# Designing a minibinder against a putative serine-protein kinase

A surface that mixes charged and oily side chains poses a chemical problem: a binder must cover the hydrophobic groups without stranding the charges that it strips of water. The site studied here, on a putative serine-protein kinase from Roseobacteraceae, presented this mixture across helices and loops. The binder was a helical protein of 70 residues. All structures and outcomes below were computed, so the effects are plausible predictions that no measurement has verified.

Target sequence: MADTPAPTFAFEQTLDGTQEAVRGALAFFLNRLAPLNLSDDARDTIELVVAETLNNIVEHAFCDHPQPGFIWIRCHYRSGDLHLRITDFGNAMPDRALPQPKKFDAASPVSDLPEGGFGWNLIHELTGDVSYARSGPMNIINMRIPVGAH

Starting binder: RDRDGFARKLVDRLVSLFSGRVTPEFMEFLRNIGSRRIRRRFGRNGSRAALEELDERLDEVFERQRREQR

Backbone model:
């Protein structure tokens, strides 16, 4: 058929917003990518980005909740890029925005280093695009991870 | 072996976020945040190889920096 822009691969996944659920969900997520036959480097990149993103959500979106909420992942592959949309109904990001990426001075006192900023800096470096929006009670993170043509 | 790849990627990226000379105090900071991420990813019982890779890669960063200063 015609080579229209429909994704060649897609799936959805839901997890509880707990550290233990993140671990299991990440293993499941990576196994779902097996048909793409991604390189080891691409898989390591995806693993790091997704782990960092989900852990940030667990640590910040649900930190003061009596019960953890759910996290939803929609994933599709198109033209050498893996596209992720990750949503939750937890607390909004501080300032309702992703932290701006920056370099840090290794000589700085450790006490001056931001506790949570490293995770988003890693994500910014490993993705082609990452964005955040708050839509009503919902947090939405969209990201594009260049993984190469298979 | 997959766990070594995760640790290697993590160290490479953590190191790339910083400029300037890495002090022993800062090295310990990187080890702590890296170890936390590895333990969260693989659990207490599954982290040993990745933690060893983390330590090895961070030590290599320190040794390279020391040689370049001399």
């Amino acid at each position: 058929m015609a080579d229209t822009p429909a994704p060649t691969f897609a799936f959805e996944q839901t997890l509880d917003g707990t550290q233990e659920a993140v671990r299991g969900a990440l293993a499941f997520f990576l196994n779902r990518l097996a048909p793409l036959n991604l390189s080891d480097d691409a898989r390591d990149t995806i693993e790091l980005v997704v782990a960092e993103t989900l852990n940030n959500i667990v640590e910040h979106a649900f930190c003061d909740h009596p019960q953890p909420g759910f996290i939803w992942i929609r994933c599709h592959y198109r033209s050498g890029d893996l596209h992720l949309r990750i949503t939750d109904f937890g607390n909004a990001m501080p300032d309702r925005a992703l932290p701006q990426p920056k370099k840090f001075d290794a000589a700085s006192p450790v006490s001056d280093l931001p506790e949570g900023g490293f995770g988003w800096n890693l994500i910014h470096e490993l993705t082609g695009d990452v964005s955040y929006a708050r839509s009503g009670p919902m947090n939405i993170i969209n990201m594009r991870i260049p993984v190469g043509a298979h | 072996r997959d766990r070594d790849g995760f640790a290697r990627k993590l160290v490479d990226r953590l190191v790339s976020l910083f400029s300037g000379r890495v002090t022993p105090e800062f090295m310990e900071f990187l080890r702590n945040i890296g170890s936390r991420r590895i333990r969260r990813r693989f659990g207490r019982n599954g982290s040993r190889a990745a933690l060893e890779e983390l330590d090895e890669r961070l030590d290599e960063v320190f040794e390279r920096q020391r040689r370049e200063q001399r």

Each trial applied mutations to the running best and was compared with it. Mutated positions always belong to the binder, and target residues are identified as such.

## The first two helices and their connecting loop

Trial 1 combined G to K at position 5 with R to H at position 40, and predicted affinity decreased sharply. The model could not place the variant reliably. Binder R40 had lain against target Q19 and N55 and formed a salt bridge with target E59. A shorter, mostly neutral histidine would struggle to keep that bridge, although the lysine may also have contributed.

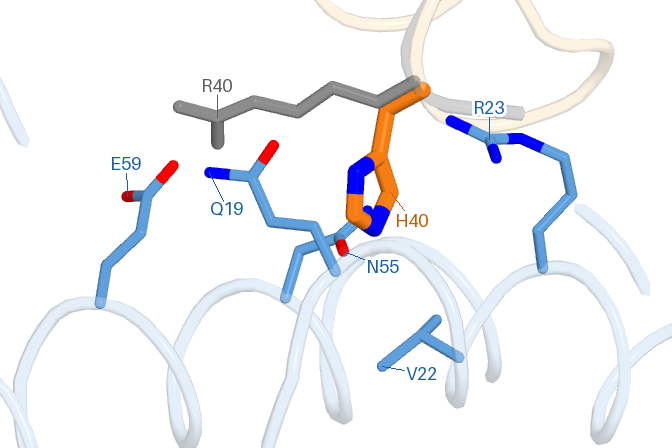
R to H at position 40, laid onto the earlier pose near target Q19, R23, N55 and E59, with the old side chain gray, the new one orange and target residues blue. In every panel, a dashed line is a polar contact in that particular model; the description keeps to bonds found in a majority of the models.

Trial 2 introduced S to Y at position 16, L to W at 17, E to I at 25 and R to Y at 41. It came out far behind in the prediction, with no dependable binding geometry. Binder S16 had hydrogen-bonded to target K103 and E125, while L17 had nestled against target F118, N121 and L122. Large rings may have crowded this region, and position 41 also gave up the charge that had paired with target E47.

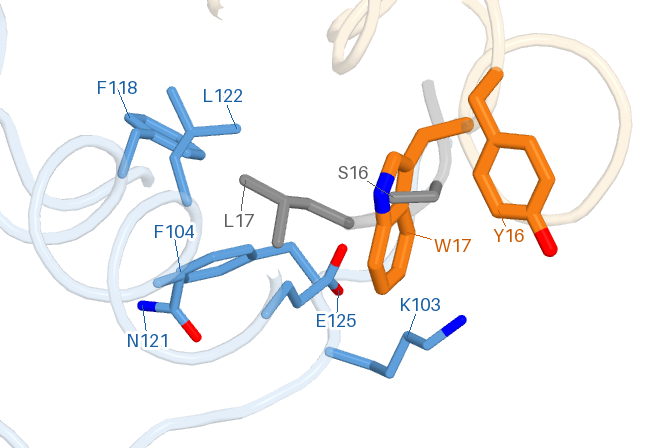
L to W at position 17 and S to Y at 16, laid onto the earlier pose near target K103, F104, F118 and E125.

In trial 3, G to S at position 5, K to A at 9, F to Y at 29 and R to Y at 41 were together predicted to be deleterious. Binder Y29 gained a hydrogen bond to the backbone of target P114 but left target F118. A9 and Y41 still touched the target, yet the salt bridges to its D41 and E47 were gone. The new contacts apparently did not compensate for the lost charge pairs.

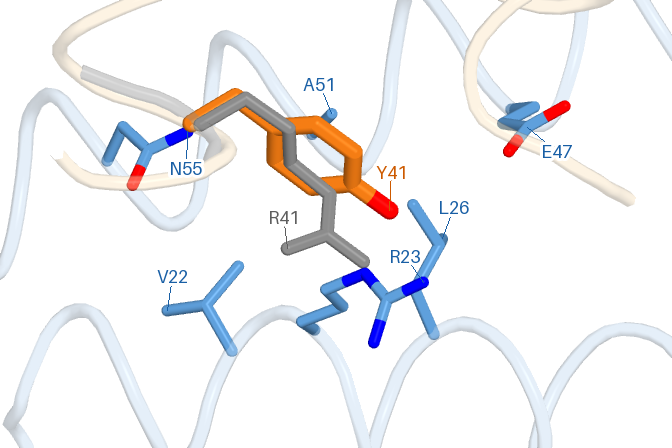
R to Y at position 41, with the old binder laid onto the new pose, near target R23, L26, E47 and A51.

Trial 4 made L to N at position 10, S to K at 16, F to Q at 18 and V to L at 22, a set expected to reduce affinity greatly. No trustworthy complex emerged. Binder L10 had covered target L48, and F18 had rested on target F104, A106 and F118. Polar amides would be poor partners for these oily surfaces.

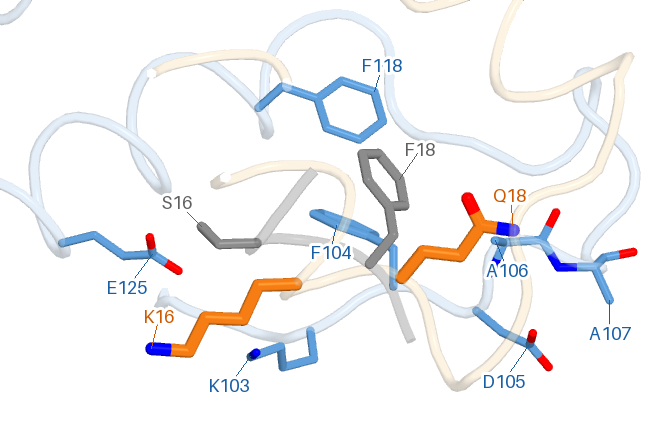
F to Q at position 18 and S to K at 16, laid onto the earlier pose near target K103, F104, A106 and F118.

With R to V at position 37 and F to W at 42, trial 5 was far inferior by the score, and its placement was uncertain. Valine could not reproduce the salt bridge from binder R37 to target E52. Binder F42 had only grazed the target, but an effect of the larger tryptophan could not be excluded.

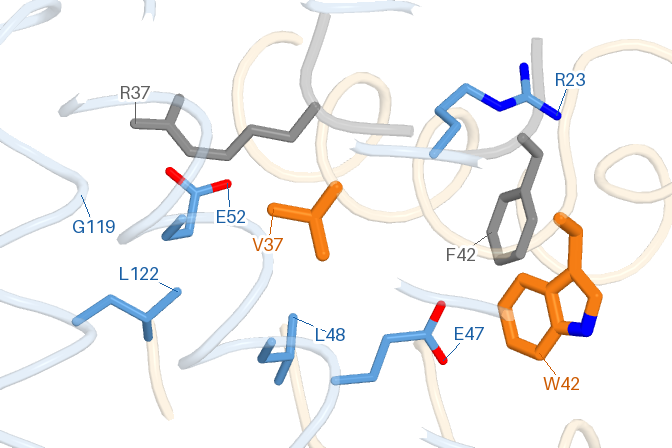
R to V at position 37 and F to W at 42, near target R23, E47, E52 and L122.

Trial 6 carried L to W at position 10, V to L at 22, R to Y at 40 and G to H at 43. Predicted affinity fell steeply, again without a credible arrangement of the chains. As in trial 1, position 40 lost the positive charge facing target E59. Tryptophan may also have been too bulky against target L48.

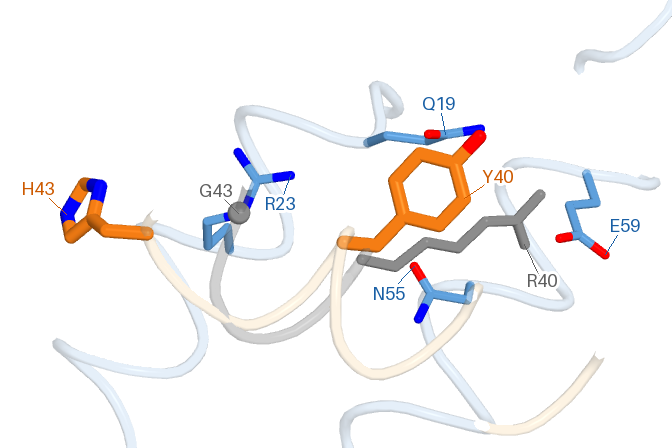
R to Y at position 40 and G to H at 43, laid onto the earlier pose near target Q19, R23, N55 and E59.

Trial 7 paired F to T at position 29 with I to F at 33 and was predicted to be strongly deleterious. Binder F29 had spanned target V110, L113 and F118, whereas threonine reached only F118. The new F33 extended to target G119 and L122, but binder L17 slipped off target F118 and R36 lost its bridge to target E59. The added ring seemingly could not replace the one removed.

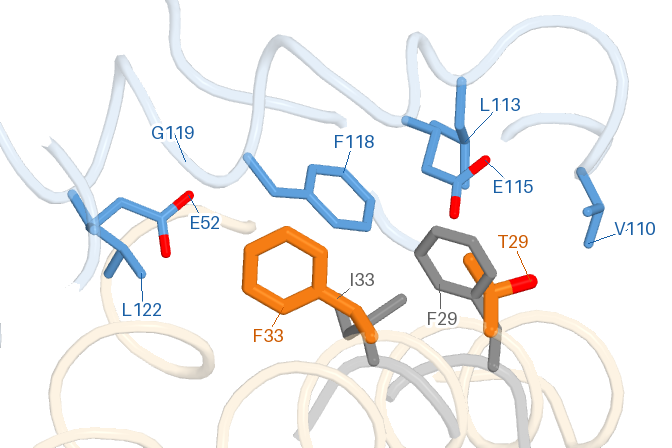
F to T at position 29 and I to F at 33, near target V110, L113, F118 and L122.

## Contacts with the target's helices

In trial 8, R to T at position 13 and P to A at 24 increased predicted affinity greatly, giving a new running best. Binder R13 had formed a salt bridge with target E125 and touched L126. Threonine gave up the bridge and instead sat against target L122, E125 and L126, suggesting that a compact side chain suited this partly oily patch. Position 24 made no lasting contact, though alanine may have helped by favoring a helix. The L17 and R36 contacts lost in trial 7 disappeared here too, so their loss alone probably did not explain that result.

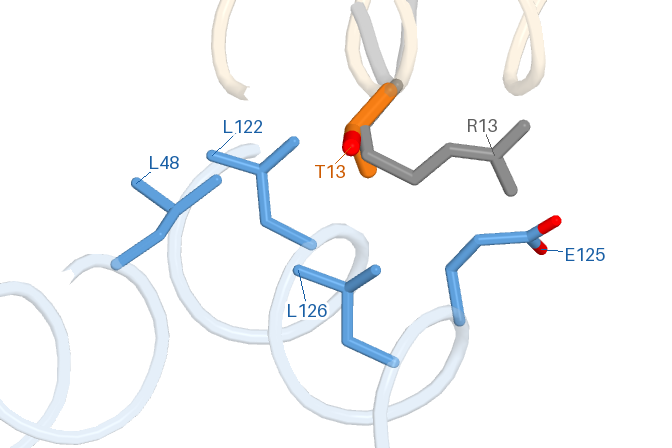
R to T at position 13, near target L48, L122, E125 and L126.

Trial 9 tested F to Y at position 42 and V to I at 61, which were predicted to be neutral and were not retained. Either ring at position 42 merely brushed target R23 and E47, and position 61 stayed out of the interface.

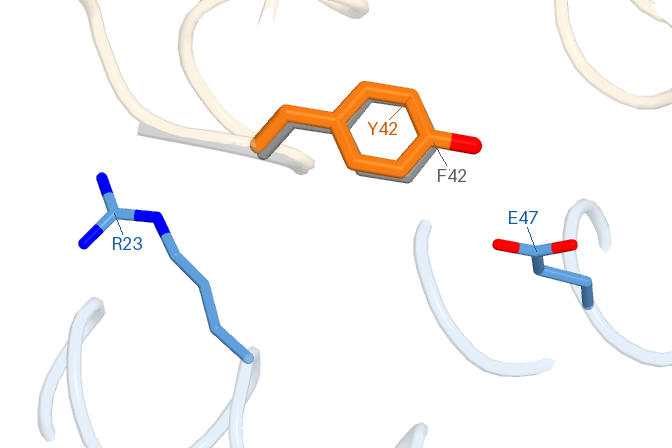
F to Y at position 42, near target R23 and E47.

Trial 10 brought together D to P at position 2, V to A at 11, S to D at 19 and R to H at 37. The variant came out ahead in the prediction and became the running best. Binder H37 replaced the salt bridge to target E52 with a hydrogen bond and also leaned on target F118, serving a polar and an aromatic neighbor at once. Binder L10 gained target L122, and F18 gained target L113. D19 kept backbone pairing with target F104 but not A106, while positions 2 and 11 made no stable contact. No mutation could be credited individually.

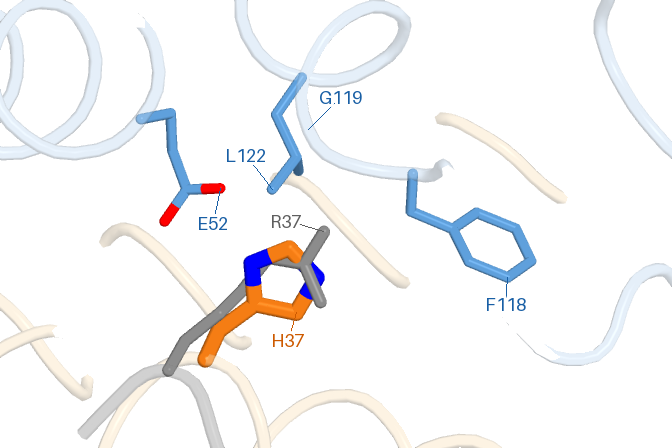
R to H at position 37, near target E52, F118, G119 and L122.

R to K at position 40 and F to Y at 42, in trial 11, left predicted affinity essentially unchanged and were set aside. Lysine lost arginine's contacts with target E52 and N55 but preserved the salt bridge to target E59 and the backbone hydrogen bond to target R23. A flexible positive side chain therefore seemed sufficient.

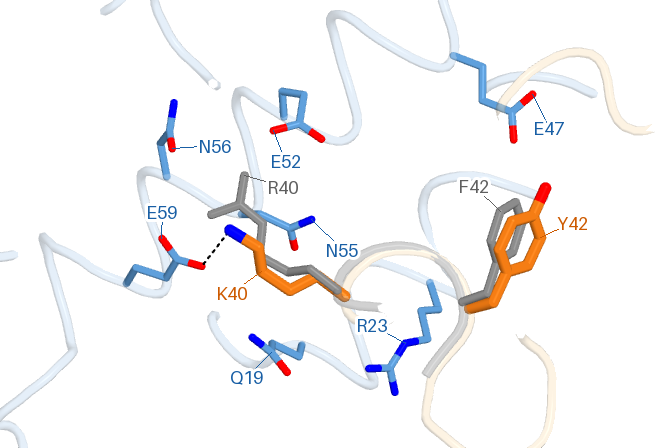
R to K at position 40 and F to Y at 42, near target R23, E47, E52 and E59.

Trial 12 comprised P to D at position 2, D to A at 4, T to R at 13 and R to P at 21, and was inferior by the score. The restored arginine touched only target L126, without recovering its bridge to E125, and binder L10 withdrew from target L48 and L122. The other mutated positions had little or no contact. This supported a preference for threonine at 13 without isolating it.

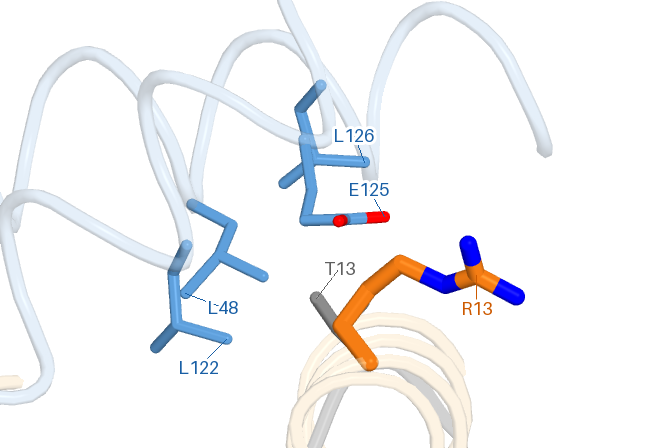
T to R at position 13, near target L48, L122, E125 and L126.

Trial 13 made V to D at position 22, H to N at 37, R to K at 40 and R to Q at 41. Predicted affinity dropped heavily, and the model settled on no reliable complex. Since lysine at 40 had been tolerated, the likelier causes were the lost charge opposite target E47, the lost ring beside target F118, or an acid replacing a valine that may have supported the binder's loop.

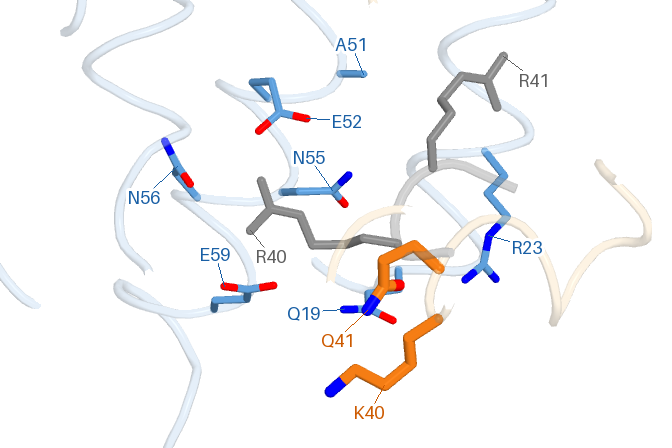
R to Q at position 41 and R to K at 40, laid onto the earlier pose near target R23, E52, N55 and E59.

## The target's loop and the acidic rim

Trial 14, with G to W at position 5, F to D at 18, R to S at 36 and R to K at 40, fell far behind in the prediction. Binder W5 reached target D40 and D44, but D18 kept only target F104 and abandoned A106, L113 and F118. The backbone hydrogen bonds from binder positions 16, 17 and 19 to target K103 and F104 vanished, suggesting that F18 had held the loops together. Serine also lost the hydrogen bond that R36 had made to the backbone of target E115.

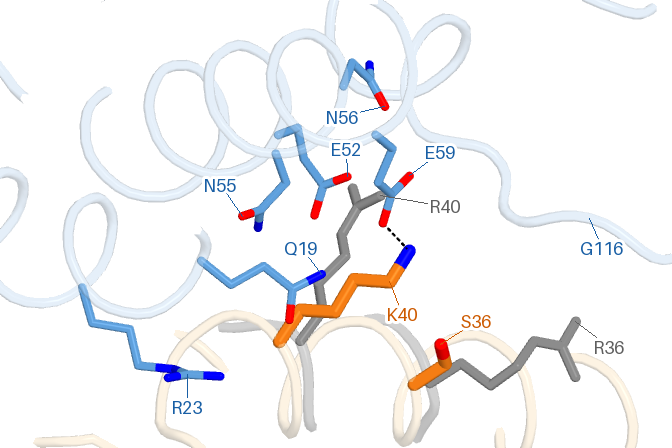
R to K at position 40 and R to S at 36, near target R23, E52, E59 and G116.

In trial 15, I to V at position 33, R to K at 36, R to H at 41 and F to Q at 42 were expected to reduce affinity. Binder V33 still touched target F118, but K36 no longer held the backbone of target E115. H41 offered target E47 a hydrogen bond in place of a salt bridge. Arginine's reach and charge may have mattered at both positions.

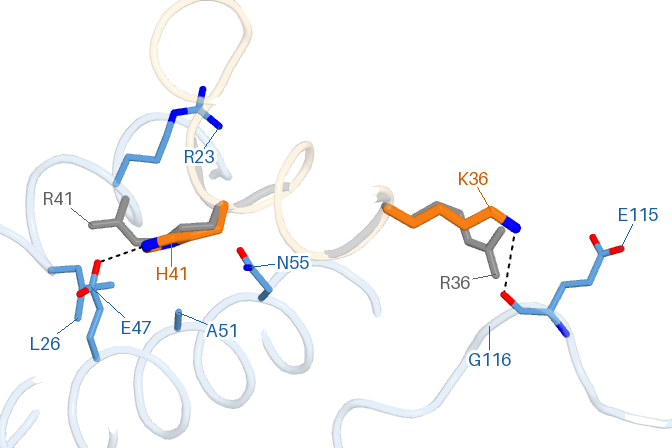
R to H at position 41 and R to K at 36, near target L26, E47, E115 and G116.

Trial 16 combined K to E at position 9, L to K at 17, F to I at 18 and F to L at 42. The set was predicted to be severely deleterious and could not be docked convincingly. Glutamate would repel target D41, the former partner of binder K9. Position 17 also acquired a charge near oily target residues, and position 18 again lost its ring.

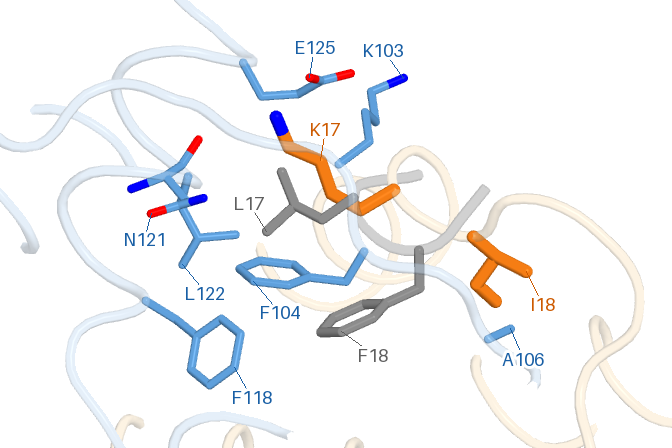
L to K at position 17 and F to I at 18, laid onto the earlier pose near target F104, A106, F118 and E125.

Trial 17 introduced F to L at position 26, H to R at 37, R to D at 39 and F to Y at 62. It drew level in the prediction and was not kept. Binder R37 regained its bridge to target E52 and touched L122 instead of F118, so arginine and histidine both appeared workable. Binder L26 stayed on target A106 and traded L113 for V110, while positions 39 and 62 contributed little or no contact.

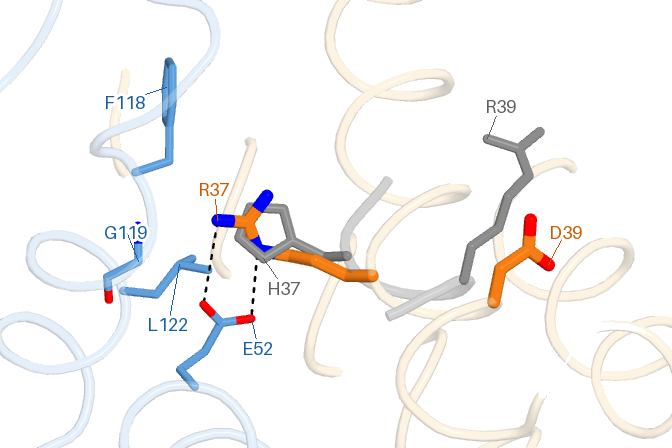
H to R at position 37 and R to D at 39, near target E52, F118, G119 and L122.

Trial 18 joined F to L at position 26, N to R at 32, R to L at 39 and R to K at 40. These were expected to enhance affinity, and the variant became the running best. Binder N32 had made no lasting contact, whereas R32 formed a salt bridge with target E115, as R36 now did too. Binder F6 gained target A51, and L17 returned to target F118. Because L26 and K40 had appeared in neutral variants and L39 scarcely met the target, R32 was the most plausible contributor, though it was not tested alone.

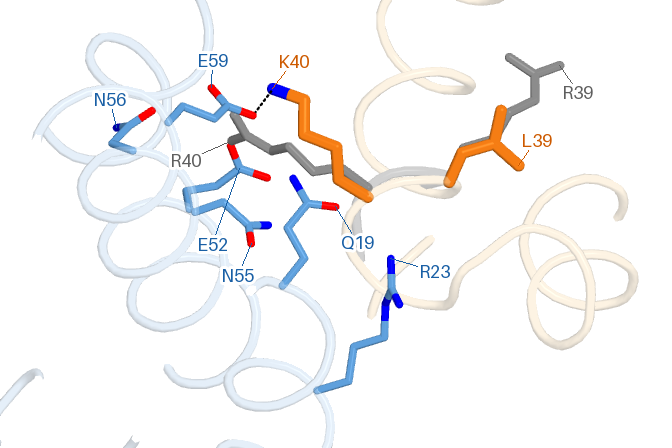
R to K at position 40 and R to L at 39, near target R23, E52, N55 and E59.

Trial 19 made F to Y at position 42 and R to K at 66, with no appreciable change in predicted affinity, and the running best stood. Tyrosine again only skimmed target R23 and E47, and position 66 lay outside the interface.

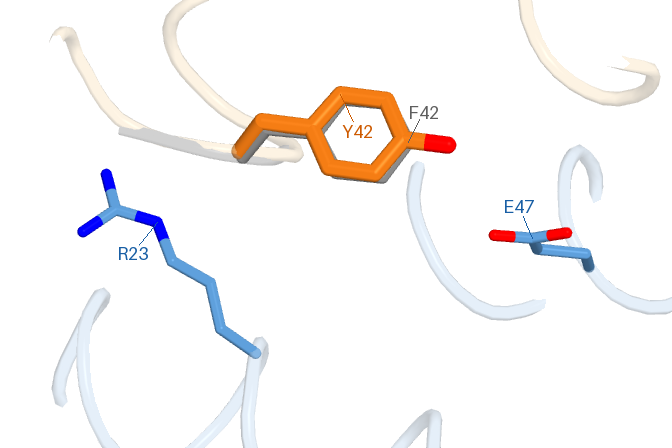
F to Y at position 42, beside target R23 and E47.

## What the target asks of a binder

The best design overall came from trial 18 and carried the mutations of trials 8, 10 and 18. It was far superior to the start by the score, and its interface was modelled with confidence.

Final binder: RPRDGFARKLADTLVSLFDGRVTAELMEFLRRIGSRHILKRFGRNGSRAALEELDERLDEVFERQRREQR

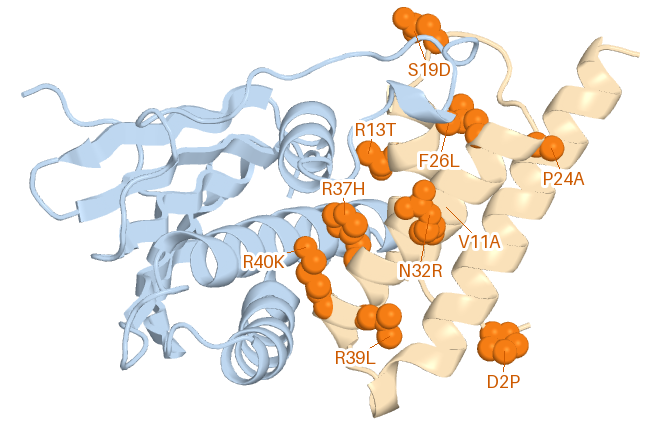
The whole final complex, with the target pale blue, the binder pale orange and side chains that differ from the start as orange spheres.

The predictions favored a hydrophobic center. Binder F6, L10 and L14 covered the patch around target L48 and L122, with a compact threonine at 13 beside L126. Binder L17, F18, F29 and I33 surrounded target F118, and the rings at 18 and 29 also reached target L113. Binder positions 16, 17 and 19 hydrogen-bonded through their backbone to the target loop from K103 to A106.

Around this center, the predictions favored positive side chains facing the target's acids: binder K9 at D41, R32 and R36 at E115, lysine or arginine at position 40 against E59, and R41 at E47. Position 37 accepted histidine or arginine opposite target E52, and position 42 accepted either phenylalanine or tyrosine.

Since mutations came in groups, the cautions remained inferences. The predictions disfavored variants that put polar residues at binder positions 10, 17, 18 or 29, crowded positions 10, 16 or 17 with large rings, or removed the positive charge at 9, 36, 40 or 41.